# An antibody Fv against an acidic face of RidA

The site on the bacterial enamine deaminase RidA is crowded with carboxylates, with small hydrophobic patches between them. A binder has to cover those patches while compensating the acids for the water they lose. All structures and binding changes described here are a model's predictions, and none was observed experimentally.

Target: MAPQRLGFEDIYPSGPHYSRGVRAGNTLYLAGCTANSSPAENGSSMEQLDAILDRLVRMVEAEGGRAADIVKLSTYVANPGDWFPFDGDQVEIFHKHFGEDYPVNTIVGVEFLTPNVLLEIDAIAVLD

Starting design: VH: EVQLVESGGGLVQPGGSLRLSCAASGFDFPISMMHWVRQAPGKGLEWVASIIAVLGATYYADSVKGRFTISADTSKNTAYLQMNSLRAEDTAVYYCARIRSGFKESYWGQGTLVTVSS VL: DIQMTQSPSSLSASVGDRVTITCRASQSINNKLAWYQQKPGKAPKLLIYSASYLGSGVPSRFSGSRSGTDFTLTISSLQPEDFATYYCQQSYSLVRTFGQGTKVEIK

The predicted pose of the binder on its target:
């Protein structure tokens, strides 16, 4: 089965040299999303998180899935101090989007190309 | 629209007990970190306790540990502060608040006065 | 507990003045600091969250900054509605703490 390249132009269009998503059978690979071009573009790490998770869930829904079908997140952060130690904010946001069906997640500190980007997340979903 | 309404304040003698209520609406109460913050007359703000109902997680200031208990009834979207062994220094306006460290909105109720006096 | 030492305790200023209030944390708290404004008989209002982000509906004359464990609230040009008491609050620990407050009075 050949992979399908998906643009998700209504949700978050990609740049010209990568696909926003690739579907290979029942597996959906989503390119890294930021909060750019959303009301959270210049927001805090938590505000960007909420917007990014909304985008990822909407892309999975556009392919007939649900938030619970997201099995893995790769989370890249500009400021590790926004994430550690635990302060309660992350619980509200992750539970809002996933309930108790949390994906696996790796969070690492990185340097981004633009100063407003505090957070970028890619995802893998497994659909029915 | 977010609303927080405190109730249950009043006059109580030292060593007595009182239960405060905070009725919440306009947001997903069980997943939100809810706080009690008090302010003695003419004094500054003092954080008292917080709860995240969905986790059953509670946190207390040292000044109230062992005497106060925060709880929630998610079916009523209501947080409670059970105050036992009350002391004169517990006299304050008690605010219920939804405070989050990374968000631009903070919501507070109007406050309820607790007076501990003989 | 993390102590928040706020200074000054009070200040007098005129409309149009630049006002600076400082808050020092007893340990590193990263950017987990909020500034609140409170007027008599009212609940506190969020001005600044995460050290430097403006709260909802807060005028741009308010700003926050951080240098290590020292945090500053600045009002660039004081207005009549800014006479109030200001509090810093840390959210680094799940045990929150406030500074003791700074009363800004009309001169």
């Amino acid at each position: 089965m050949a992979p399908q390249r998906l643009g998700f132009e209504d949700i978050y269009p990609s740049g010209p040299h990568y696909s926003r998503g690739v579907r290979a059978g029942n597996t959906l690979y989503l390119a890294g999303c930021t909060a750019n071009s959303s009301p959270a573009e210049n927001g805090s790490s938590m505000e960007q998180l909420d917007a990014i998770l909304d985008r990822l869930v909407r892309m999975v829904e556009a392919e007939g899935g649900r938030a619970a079908d997201i099995v893995k997140l790769s989370t890249y952060v500009a400021n590790p101090g926004d994430w550690f130690p635990f302060d309660g904010d992350q619980v509200e946001i992750f539970h809002k989007h996933f309930g108790e069906d949390y994906p696996v997640n790796t969070i690492v500190g990185v340097e981004f190309l633009t100063p407003n980007v505090l957070l970028e997340i890619d995802a893998i979903a497994v659909l029915d | 629209e977010v609303q927080l309404v405190e109730s249950g304040g009043g006059l109580v003698q030292p060593g007595g007990s009182l239960r405060l209520s905070c009725a919440a609406s306009g947001f997903d109460f069980p997943i939100s970190m809810m706080h009690w913050v008090r302010q003695a007359p003419g004094k500054g703000l003092e954080w008292v306790a917080s709860i995240i109902a969905v986790l059953g997680a509670t946190y207390y200031a040292d000044s109230v540990k062992g005497r106060f208990t925060i709880s929630a009834d998610t079916s009523k979207n209501t947080a409670y502060l059970q105050m036992n062994s009350l002391r004169a220094e517990d006299t304050a306006v008690y605010y219920c608040a939804r405070i989050r460290s990374g968000f631009k909105e903070s919501y507070w109720g109007q406050g309820t006065l607790v007076t501990v006096s003989s | 507990d993390i102590q928040m030492t706020q200074s000054p305790s009070s200040l007098s200023a005129s409309v149009g003045d630049r006002v600076t209030i400082t808050c020092r944390a007893s340990q590193s708290i990263n950017n987990k600091l909020a500034w609140y404004q409170q007027k008599p008989g009212k609940a506190p209002k969020l001005l600044i969250y995460s050290a430097s982000y403006l709260g909802s509906g807060v005028p741009s004359r308010f700003s926050g900054s951080r240098s290590g464990t020292d945090f500053t609230l600045t009002i660039s040009s004081l207005q009549p509605e800014d006479f109030a008491t200001y509090y810093c609050q840390q959210s680094y620990s799940l045990v929150r703490t406030f500074g003791q407050g700074t009363k800004v009075e009309i001169k």

Numbering is sequential along each chain. Binder residues are marked VH or VL, and unmarked residues belong to the target.

## CDR-H3 and the light-chain loops

Round 1 combined VH K104R and VL R96W. The lysine had a backbone hydrogen bond with E47, and the arginine bonded to the D87 backbone. The pair was computed to be favorable and became the working design. VH R104 kept the backbone bond and added a salt bridge to E47, while VL W96 had no steady contact. The salt bridge is the likeliest contributor, though it was not tested alone.

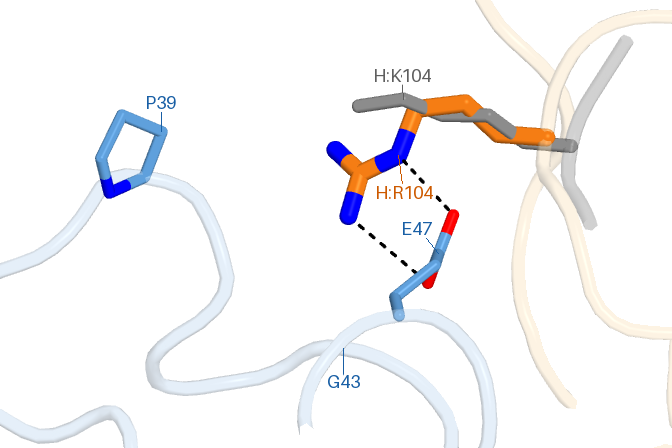
VH K104R near P39, G43 and E47, with the old side chain gray, the new one orange and target residues blue. Throughout, dashed lines are the polar contacts of just the one model drawn; only those that persist from model to model count as bonds in the text.

Round 2 made VH R104G, at the E47 salt bridge, and VL V95P, where valine had no steady contact. The design was far less likely to bind, by the model, and was dropped. No reliable pose emerged. Glycine cannot form a salt bridge, but proline may also have distorted CDR-L3.

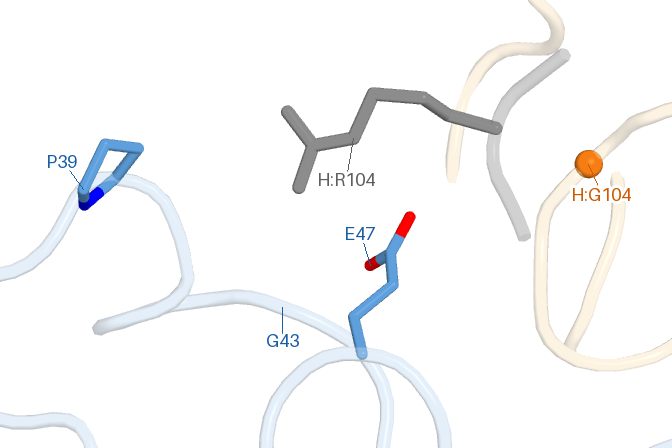
VH R104G near P39, G43 and E47.

Round 3 paired VL V95P with VH M33G and VL N30S. The methionine grazed G88 and E92; the asparagine packed on G81 and bonded to its backbone. The modelled interaction got much weaker. VH G33 only brushed E92, VL S30 only brushed G81, and VH G102 and VH F103 lost contact with D89, suggesting a loosened fit.

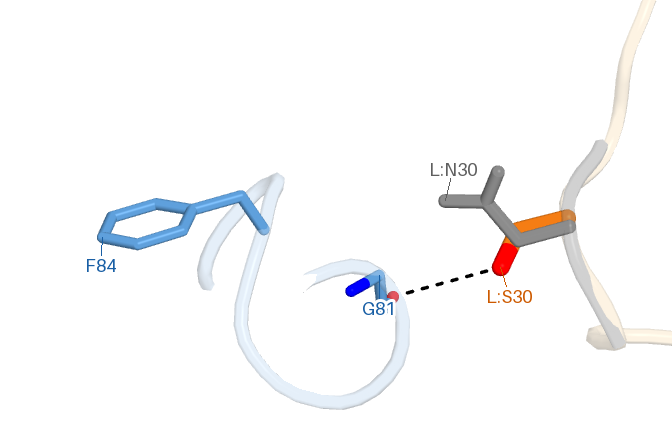
VL N30S near G81 and F84.

## The helix from V91 to K96

Round 4 tried VL V95P with VH I31A, shortening a side chain that lay against H95 and K96. This was predicted to destabilize the complex greatly. Alanine reached only H95, although other VH residues gained contacts. Lost packing may have mattered, but all three designs with VL P95 fared very poorly, so the proline was suspect too.

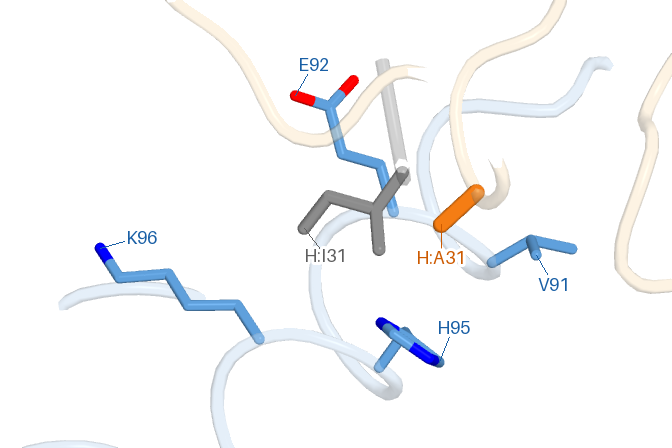
VH I31A near V91, E92, H95 and K96.

Round 5 introduced VH L55Y and VH R100L. The leucine skimmed V91, while the arginine packed and ion-paired with E92. The result was computed to be unfavorable. VH Y55 packed on V91 and hydrogen-bonded to the target's Y102, and VH L100 lay against D89 and E92. Putting hydrocarbon between two acids, in place of a positive charge, plausibly outweighed the tyrosine's contacts.

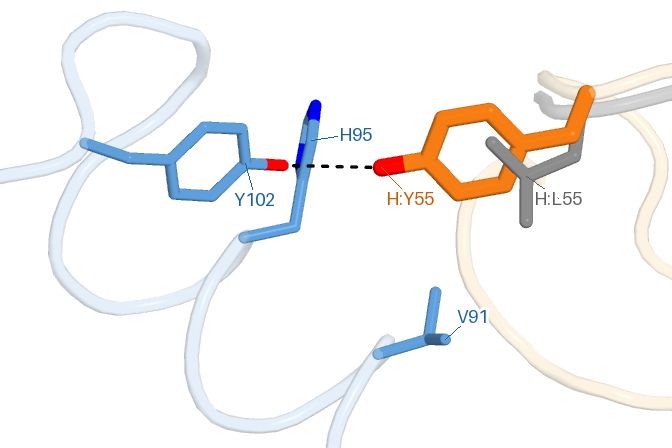
VH L55Y near the target's V91, H95 and Y102.

Round 6 brought VH L55I, at the same glancing V91 contact, with VH S106H and VL L94Q, neither position in steady contact. The modelled interaction got stronger, and all three mutations entered the working design. VH I55 packed on V91, and VL N30 gained a bond to the F84 backbone, though VH S101 lost one to D89. Isoleucine's branching may suit this patch, but the other two mutations, still without steady contacts, could have acted indirectly.

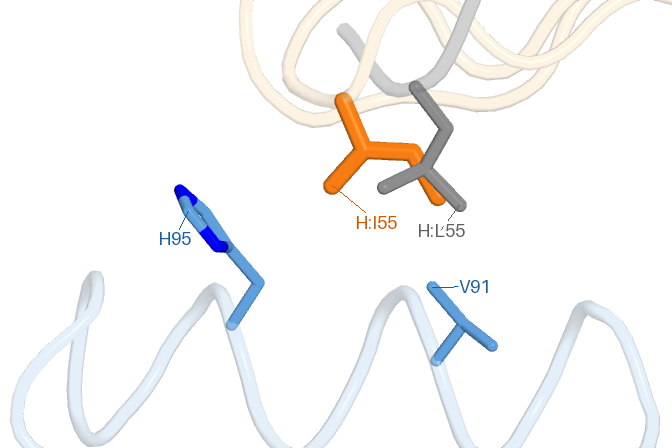
VH L55I near V91 and H95.

## The CDR-H3 tip at D89

Round 7 made VH R100W, VH S101I and VH G102A. The arginine rested on E92, the serine had a backbone bond with D89, and the glycine had backbone bonds with S44 and D89. By the model, binding became far less likely. The backbone bonds survived and alanine touched M46, but tryptophan covered D89 and E92 while isoleucine covered D87 and D89. Burying acids under nonpolar groups was probably costly.

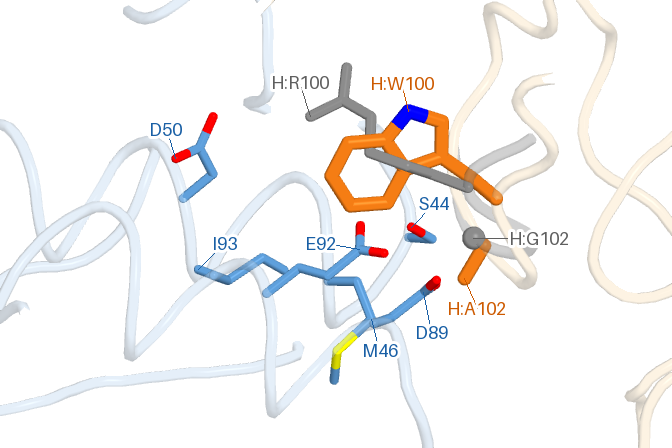
VH G102A and VH R100W near S44, M46, D50, D89, E92 and I93.

Round 8 tested VH G102S at those backbone bonds, VL K32H at a salt bridge to D87, and VL Y53H where tyrosine covered G43 and S44. The set was computed to be strongly unfavorable. Serine added contacts with M46 and D89, and VL H53 kept the packing, but VL H32 bonded to the G81 backbone instead of D87. The lost charge pair is one likely cause; crowding at VH 102 is another.

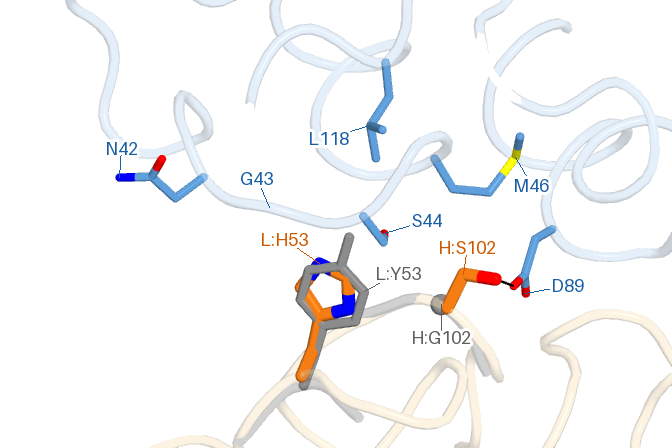
VH G102S and VL Y53H near N42, G43, S44, M46, D89 and L118.

## CDR-H1 and CDR-H2 along the helix

Round 9 combined VH V54Y and VH I55V, at residues packed on H95 and V91 respectively. The changes were predicted to destabilize the complex. Tyrosine still met H95, but valine no longer held V91, perhaps being one carbon too short.

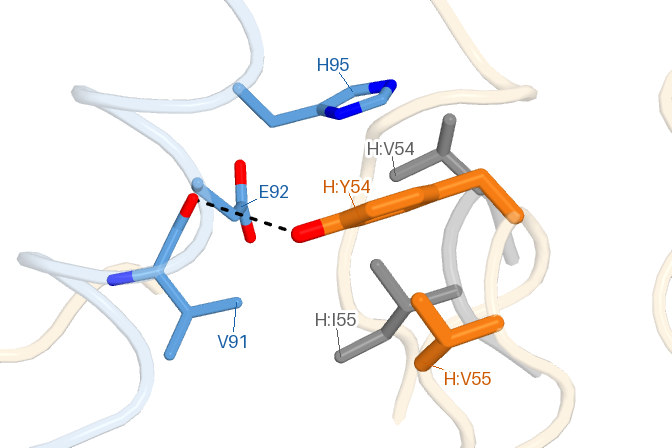
VH V54Y and VH I55V near V91, E92 and H95.

Round 10 made VH I31V, VH V54L and VH R100T, whose predecessors touched K96, H95 and E92 respectively. A much weaker modelled interaction followed. Valine shifted to H95, leucine hardly reached it, and threonine packed on D89 and E92, hydrogen-bonding to the latter. Even a polar residue may not replace arginine's charge here, though the altered helix packing could share the blame.

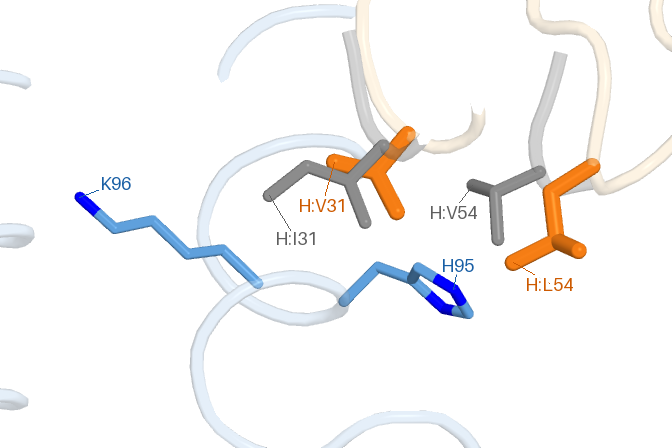
VH I31V and VH V54L near H95 and K96.

Round 11 brought VH M33H, VH I52T and VH R104S. The methionine packed on G88 and had a backbone bond with E92, the isoleucine brushed G88 and V91, and the arginine paired with E47. The model rated this design far less likely to bind. It gave no dependable pose, so contacts could not explain the result; both designs lacking a positive charge at VH 104 ended this way.

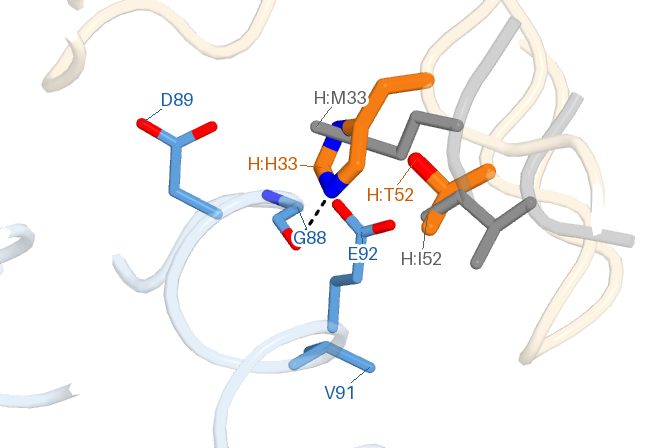
VH M33H and VH I52T near G88, D89, V91 and E92.

## The acidic patches and the rim

Round 12 tried VH S101E beside D89, VH R104K at the E47 salt bridge, and VL N30G, where asparagine bonded to the G81 and F84 backbones. A large destabilization was predicted. Glutamate sat close to D87 and D89, presumably repelling them. Lysine only grazed E47, and glycine had no steady contact.

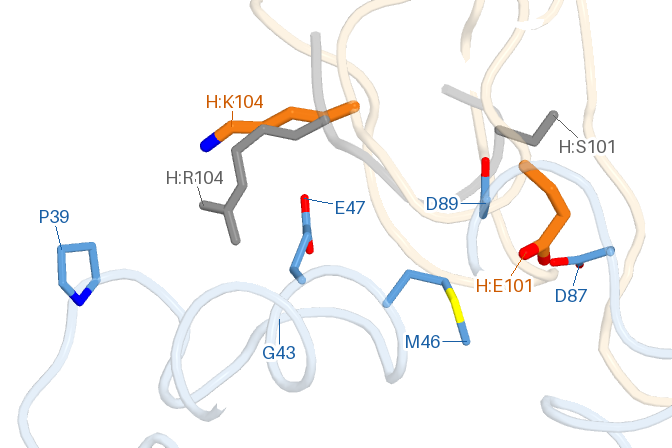
VH R104K and VH S101E near P39, G43, M46, E47, D87 and D89.

Round 13 paired VH I31A with VH V54I, at the K96 and H95 contacts respectively. The modelled interaction weakened. Alanine moved to H95, isoleucine touched V91 and H95, and new polar contacts formed with H95 and E92. These apparently did not offset losing the K96 packing and the backbone bonds of VH M33 to E92 and VL N30 to F84.

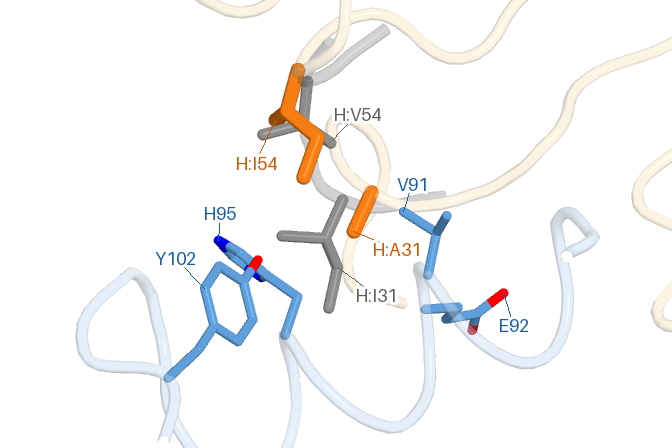
VH I31A and VH V54I near the target's V91, E92, H95 and Y102, with the old binder overlaid on the new pose.

Round 14 made VH I31A, at the K96 contact, with VL N30S, at the G81 and F84 backbone bonds. This was computed to be unfavorable. Alanine again settled on H95, and serine touched G81 without either bond. Both side chains were probably too short to keep their predecessors' contacts.

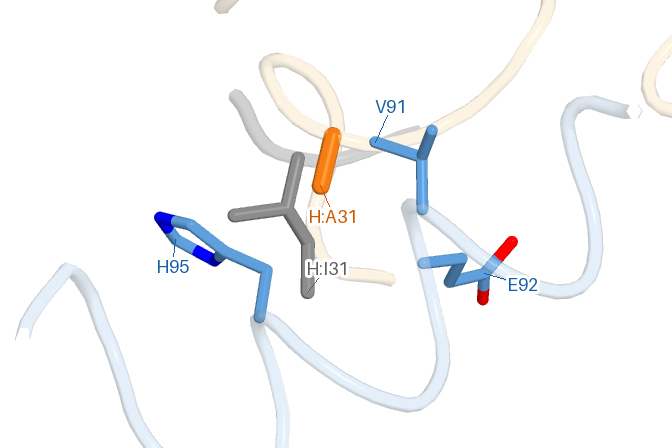
VH I31A near V91, E92 and H95, with the old binder overlaid on the new pose.

## What this surface wants

The best design came from round 6 and carried VH L55I, VH K104R, VH S106H, VL L94Q and VL R96W. It was predicted to be far more likely to bind than the start, with moderate confidence in its interface.

Final design: VH: EVQLVESGGGLVQPGGSLRLSCAASGFDFPISMMHWVRQAPGKGLEWVASIIAVIGATYYADSVKGRFTISADTSKNTAYLQMNSLRAEDTAVYYCARIRSGFREHYWGQGTLVTVSS VL: DIQMTQSPSSLSASVGDRVTITCRASQSINNKLAWYQQKPGKAPKLLIYSASYLGSGVPSRFSGSRSGTDFTLTISSLQPEDFATYYCQQSYSQVWTFGQGTKVEIK

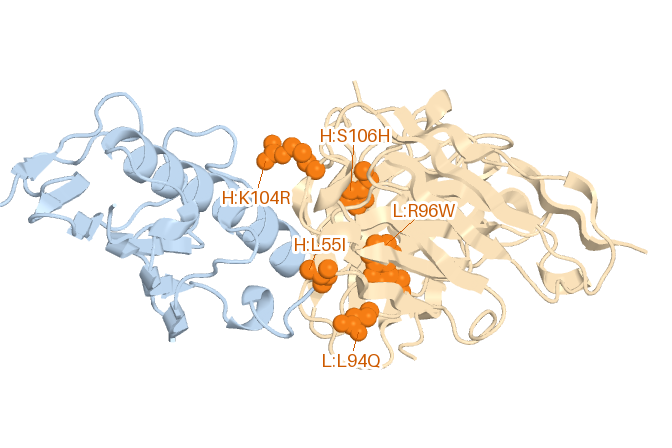
The final complex, with the target pale blue, the binder pale orange and side chains differing from the start as orange spheres.

The predictions favor positive charges facing the acids: VH R104 at E47, VL K32 at D87, and VH R100 at E92 alongside the unvaried VH R98. They favor small VH S101 and VH G102 for backbone bonding at D89, and VL N30 for the G81 and F84 backbones. Along the helix they favor branched aliphatics: VH I55 on V91, VH V54 on H95 and VH I31 on K96. VH M33 covered G88, and VH F103, never mutated, covered M46 and I93.

The predictions disfavor acidic or bulky nonpolar groups beside D87 and D89, shortened contact residues, and possibly proline at VL 95. Since every round changed several residues, each single-position preference remains an inference.